Mutating a nanobody against a rhizobial nodulation protein

The surface this nanobody covers is a helical face of a nodulation protein from the Sinorhizobium/Ensifer group. Its middle is made of leucine, alanine, isoleucine and tyrosine, with charged residues, mostly acidic, around them. Every structure and outcome here is a computed prediction, and none comes from an assay.

The target sequence is: MSLVRVGRARLAMALPQCRKQLLSVKSRELDDLFEAYALAAEALERFALEEPQQADLTAEYRDICAGIETEVLQLLGQRDGTVNGA

The starting nanobody is: EVQLVESGGGLVQPGGSLRLSCAASGFGEIVLSMSWVRQAPGKGLEWIGRILVGGTTKYNPSLKSLVTISRDNSKNTLYLQMNSLRAEDTATYYCATLSIDPDFSTYDYWGQGTTVTVSS

Folding the sequences together gives this model.
């Protein structure tokens, strides 16, 4: 499965209020964010599970994931003025 | 093959403004964030802020009123706007990226820095 498809799916789980839109949207700009999210989220899971003493890395990647989620919501709002209500 | 080149440094009067640039090229990895970091003479590294792939910024709280980070996606260039400069802002300013491979290895890439001198 491609990184774009993985990131799309992970974001649809993280942002259930936008799930239908995320699963159908076609956008090169969003594809870049989906790819970045897939890698950042996987890295976050590894740091949290494999090395519990890696609190600084876990916090950094949690912040990156949250930032990408915000960027996705902003792009979805730009494409559809009704998406970013929450 | 990855290159980060800072420019725009120089001598500036106290109270002045300066815009630094960082031209990025040669990335084969996914770039998650781009950052500005500075080092005053004889001091450690001080994080200024970062910008994410979609443009979201975060700043060092003690510098937030002084600085603005932006990115020009068409030029793959990172900017640092600095205002109301003081002698204590004299430093070498670096841009840095956090990148990640598909095998989840992370990389920090750094430029060689550009020097800002604020005369008192």
């Amino acid at each position: 499965m491609s990184l774009v498809r993985v990131g799309r799916a992970r974001l649809a789980m993280a942002l259930p209020q936008c799930r239908k839109q995320l699963l159908s949207v076609k956008s090169r700009e969003l594809d870049d964010l989906f790819e970045a999210y897939a890698l950042a989220a996987e890295a976050l899971e590894r740091f949290a599970l494999e090395e519990p003493q890696q609190a600084d890395l876990t916090a950094e990647y949690r912040d990156i994931c949250a930032g990408i989620e915000t960027e996705v919501l902003q792009l979805l709002g730009q494409r559809d003025g009704t998406v970013n209500g929450a | 093959e990855v290159q980060l080149v800072e420019s725009g440094g120089g001598l500036v009067q106290p109270g002045g403004s300066l815009r630094l640039s960082c031209a990025a090229s040669g990335f084969g990895e996914i770039v998650l964030s781009m950052s500005w970091v500075r080092q005053a003479p004889g001091k450690g590294l001080e994080w200024i802020g970062r910008i994410l792939v979609g443009g979201t910024t975060k700043y060092n709280p003690s510098l937030k009123s002084l600085v603005t980070i932006s990115r020009d996606n068409s030029k793959n260039t990172l900017y640092l706007q600095m205002n109301s400069l003081r002698a204590e802002d004299t430093a070498t300013y670096y841009c840095a990226t956090l990148s990640i491979d598909p095998d989840f290895s992370t990389y920090d890439y750094w430029g060689q820095g550009t020097t800002v001198t604020v005369s008192s």

Numbering runs sequentially along each chain, with no antibody scheme applied. Each step mutates the baseline, meaning the best nanobody so far, and a mutation carries forward only when its variant becomes the new baseline.

Step 1 is G54A in CDR2, where the glycine backbone hydrogen bonds to target E71. Computed binding goes down. The variant cannot be placed on the target with confidence, so there are no new contacts to read. The loop may need a backbone shape or a close fit that glycine allows.

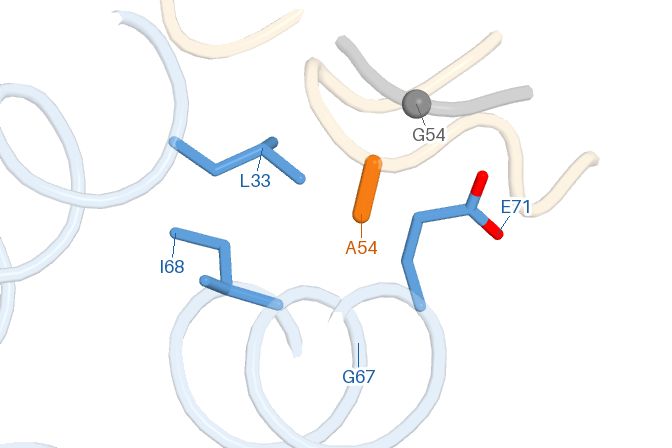
G54A beside target L33, G67, I68 and E71, with the old side chain in gray, the new one in orange and target residues in blue. Only one of the repeated predictions is pictured each time, with dashes for its possible hydrogen bonds; the text follows the consensus of the predictions, so the two can differ.

Step 2, R50Y, replaces the CDR2 arginine that forms a salt bridge with target D63. This variant is inferior by the score, and its binding geometry is uncertain. Tyrosine has no positive charge to offer the aspartate, which is the likely cost.

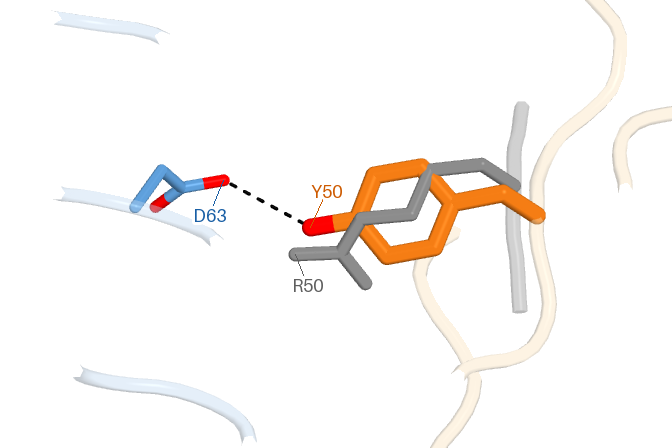
R50Y shown with target D63.

Step 3 combines G54N and T56I. Both original residues hydrogen bond to target E71 through the backbone, and T56 also lies against it and bonds through its side chain. Computed binding drops sharply, and no reliable pose emerges. Losing the threonine hydroxyl could compound the loss of the glycine, but the two effects cannot be separated.

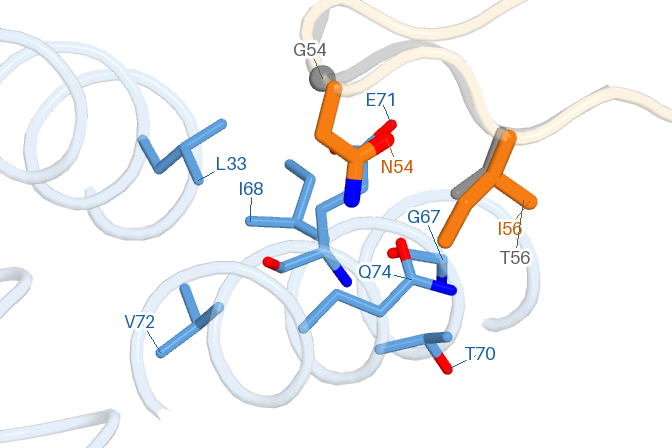
G54N and T56I laid onto the earlier design's pose, near target residues including I68, T70, E71 and Q74.

Step 4 is G55N, at the neighboring glycine, whose backbone also bonds to target E71. Computed binding is essentially unchanged, so the baseline stays. N55 keeps that bond while binder G54 loses its own, suggesting some slack in this network.

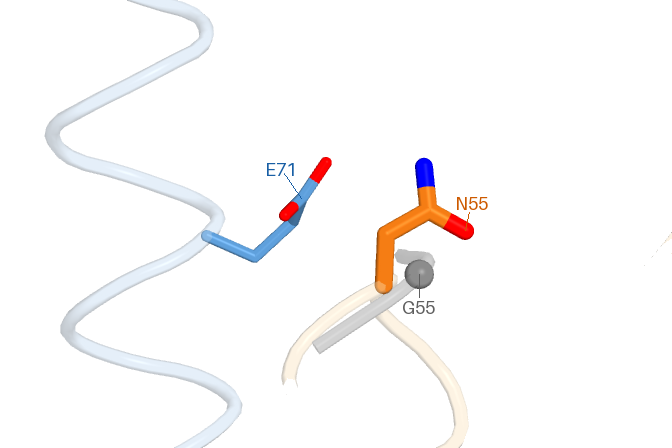
G55N next to target E71.

Step 5 moves to CDR1 with I30S, where the isoleucine rests against target E35, A36 and L39. The variant is level with the baseline by the score and is not kept. Serine only grazes E35 and L39, while binder T106 gains contact with target F47. Either the isoleucine contributes little or the new contact offsets its loss.

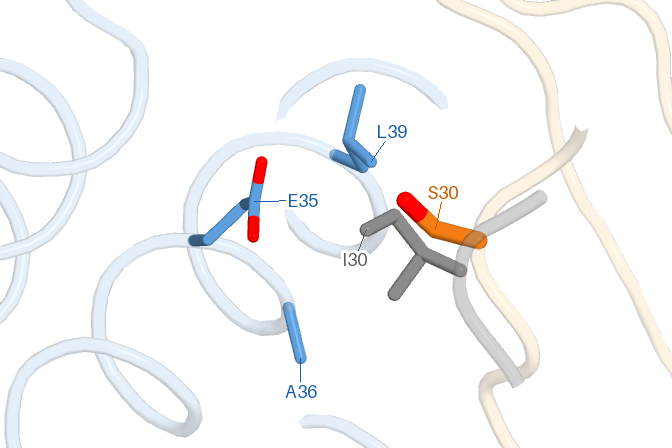
I30S with target E35, A36 and L39.

Step 6, G54P, returns to the first of the glycines bonded to target E71. The result is inferior by the score, with no dependable pose. Proline restricts the backbone and has no amide hydrogen to donate. Since alanine also does poorly, the simplest inference is that this position needs glycine's flexibility or small size.

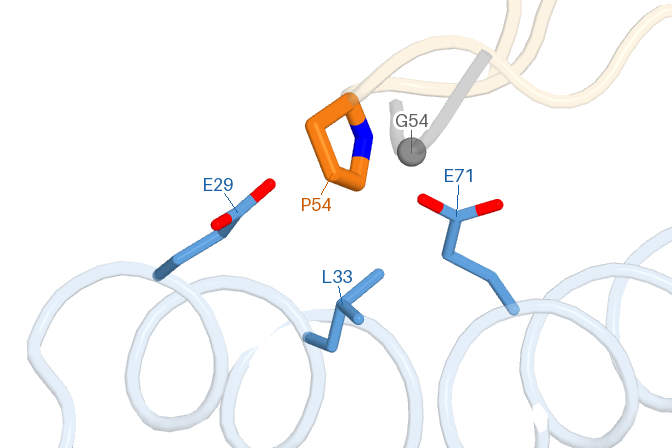
G54P with target E29, L33 and E71.

Step 7 tries G55A, again at a backbone contact with target E71. Computed binding holds about steady, and the starting design remains the baseline. A55 hardly reaches E71, binder G54 and T56 lose their backbone bonds to it, and T56 no longer packs against it. The contacts do not explain why this costs so little.

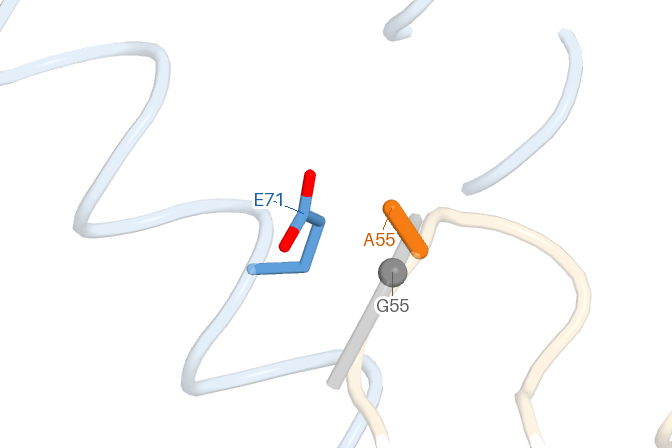
G55A beside target E71.

Step 8 is S99A, at a CDR3 serine with no consistent target contact. The variant is superior by the score, and S99A enters the baseline. Alanine makes no steady contact either, but binder V53 now packs against target I68. The benefit is probably indirect, perhaps through how the loops settle.

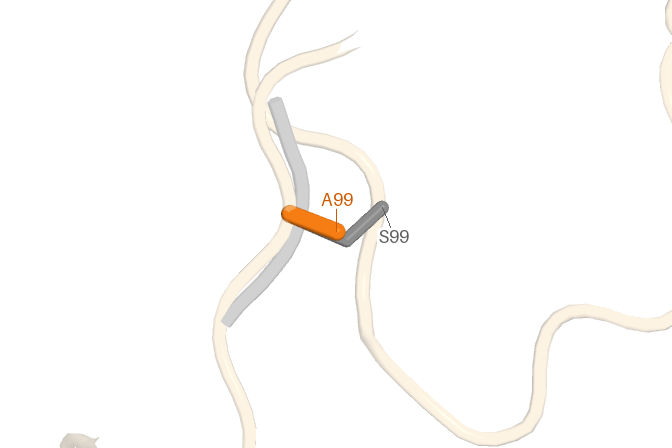
S99A, with no target residue close enough to draw.

Step 9 makes V53I in CDR2, where the valine touches target L33 and I68. Computed binding goes up, so V53I joins S99A in the baseline. I53 keeps I68 and contacts target A36 in place of L33, while binder L32 loses contact with target A40. The extra carbon plausibly fills this nonpolar patch between the helices better.

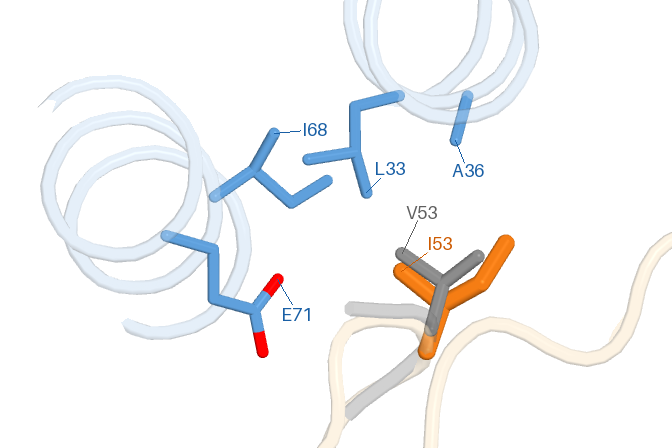
V53I among target L33, A36, I68 and E71.

Step 10 is D103S, at a CDR3 aspartate that only brushes target R46. There is no real change in computed binding, and the mutation is left behind. Serine makes the same glancing contact, so the opposite charges were probably contributing little.

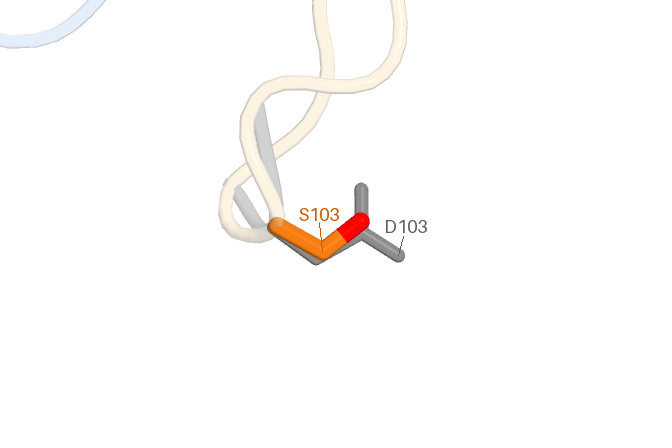
D103S, with no target residue within drawing range.

Step 11 pairs L32W in CDR1 with F104Q in CDR3. The leucine sits on target A36, Y61 and I64, and the phenylalanine on target L39, E42 and R46. The pair is far inferior by the score and yields no trustworthy pose. Tryptophan may crowd the center of the interface, and glutamine gives up an aromatic surface. Either or both could be responsible.

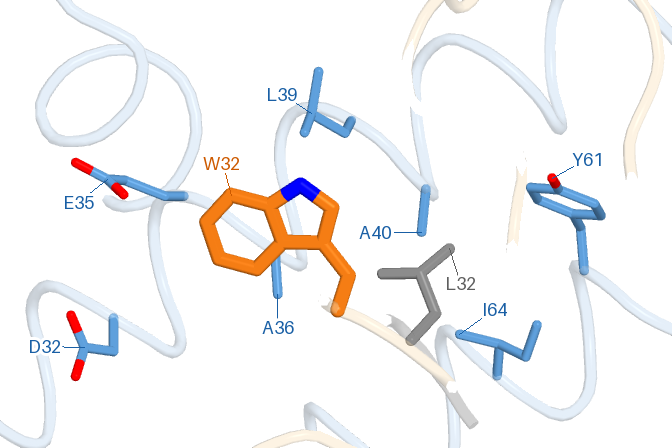
L32W amid target residues including A36, L39, A40, Y61 and I64.

Step 12, T106P, changes a CDR3 threonine that lies against target F47 and Y61. Computed binding falls. Proline touches the same residues, so the contacts offer no explanation, though a restricted backbone or the missing hydroxyl might matter.

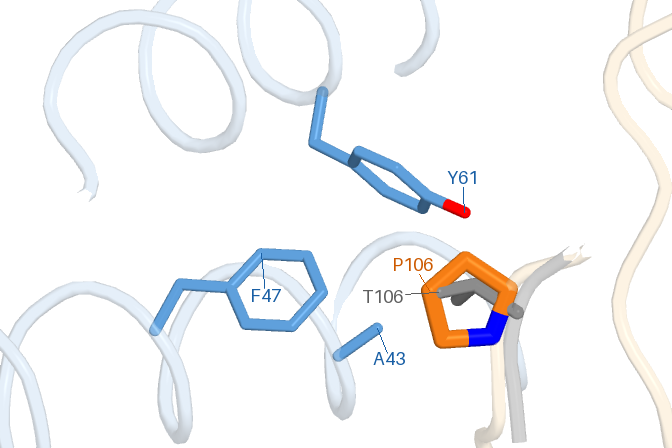
T106P with target A43, F47 and Y61.

Step 13 is G55F, putting an aromatic ring on a residue whose backbone bonds to target E71. By the score, it is inferior to the baseline. F55 keeps the bond and packs against target E71, Q74 and L75, but binder I53 loses target I68. Since asparagine and alanine are tolerated here, the larger ring may be shifting CDR2 away from a more useful contact.

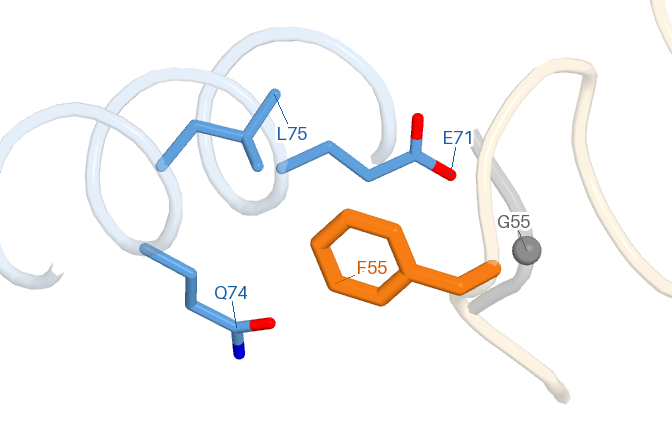
G55F alongside target E71, Q74 and L75.

Step 14 makes A99I, where the baseline alanine just skims target Y61. Computed binding goes down, and alanine stays. Isoleucine finds no lasting target contact. With alanine ahead of both serine and isoleucine, this position seems to suit a side chain that is both small and nonpolar.

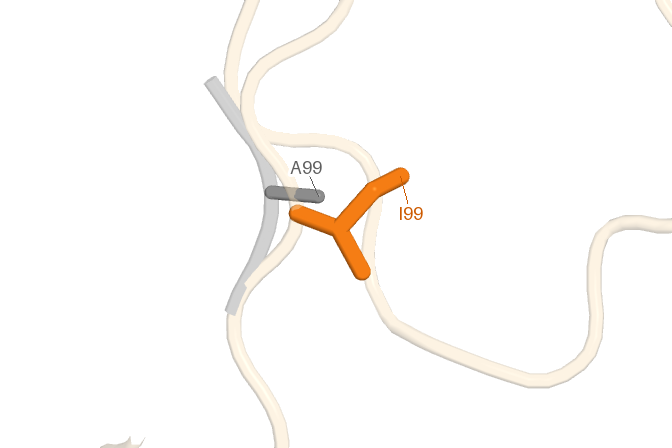
A99I, with no target residue near enough to show.

Step 15 combines R50N and L98Y. The arginine pairs with target D63, and the CDR3 leucine rests on target E60. Computed binding goes down by a wide margin. N50 has no salt bridge and only a faint contact with E60, while Y98 still packs against E60. The lost charge pair is a reasonable suspect given step 2, but a cost from the bulkier Y98 cannot be excluded.

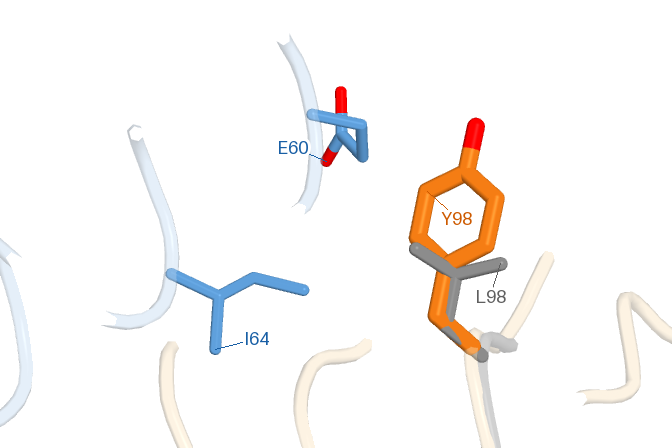
L98Y with target E60 and I64.

Step 16 makes P102Y and D108Y in CDR3. The proline lightly touches target L3 and L39, and the aspartate has no stable contact. The variant is superior by the score, and both mutations are kept. Y102 packs against L3 and L39 and hydrogen bonds to target E35, while Y108 packs against target L57 and hydrogen bonds to target E60.

Elsewhere, binder L98 gains contact with target I64, and binder I100 and T106 gain packing and a hydrogen bond, respectively, with target Y61. Binder L52 loses contact with target E71. Tyrosine likely suits these sites because its ring covers a leucine while its hydroxyl reaches a glutamate. Removing a negative charge near E60 may help too, but neither mutation is tested alone.

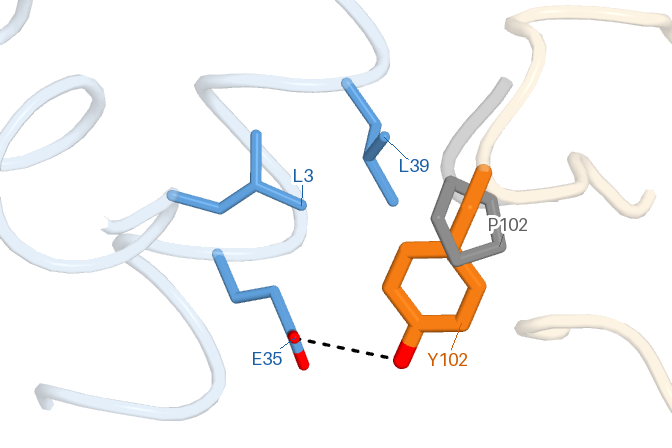
P102Y with target L3, E35 and L39.

The best design overall carries V53I, S99A, P102Y and D108Y. It is far superior to the start by the score, and its interface is predicted with confidence.

Its sequence is: EVQLVESGGGLVQPGGSLRLSCAASGFGEIVLSMSWVRQAPGKGLEWIGRILIGGTTKYNPSLKSLVTISRDNSKNTLYLQMNSLRAEDTATYYCATLAIDYDFSTYYYWGQGTTVTVSS

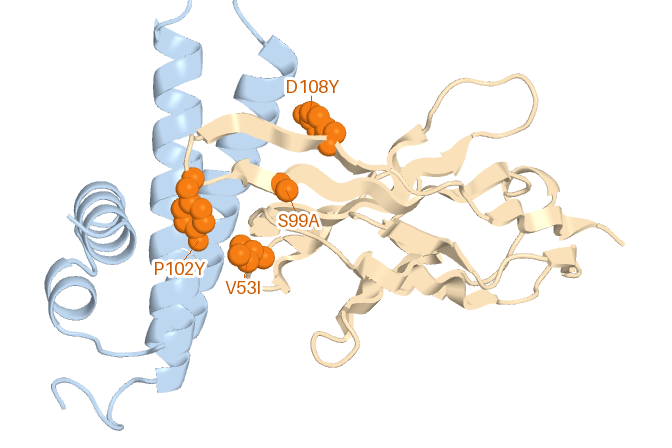
The whole final complex, with the target in pale blue, the binder in pale orange and the side chains that differ from the start as orange spheres.

Against this target, the predictions favor nonpolar side chains over the middle of the helical face. Binder L32, L52, I53, L98, I100 and F104 cover target A36, L39, Y61, I64 and I68, with isoleucine preferred to valine at 53. Around that center, they favor partners for the acidic residues: binder R50 and K58 for target D63, and the backbone of binder 54 to 56 plus the T56 hydroxyl for target E71. In CDR3, they favor alanine at 99, threonine over proline at 106, and tyrosines at 102 and 108 taken together.

The changes to avoid, by the same predictions, are replacing binder G54, removing the charge at 50, and putting bulky residues at 55 or 99, along with the combination of L32W and F104Q. Binder positions 30 and 103 tolerate serine, and 55 tolerates alanine or asparagine, though none of these raises computed binding.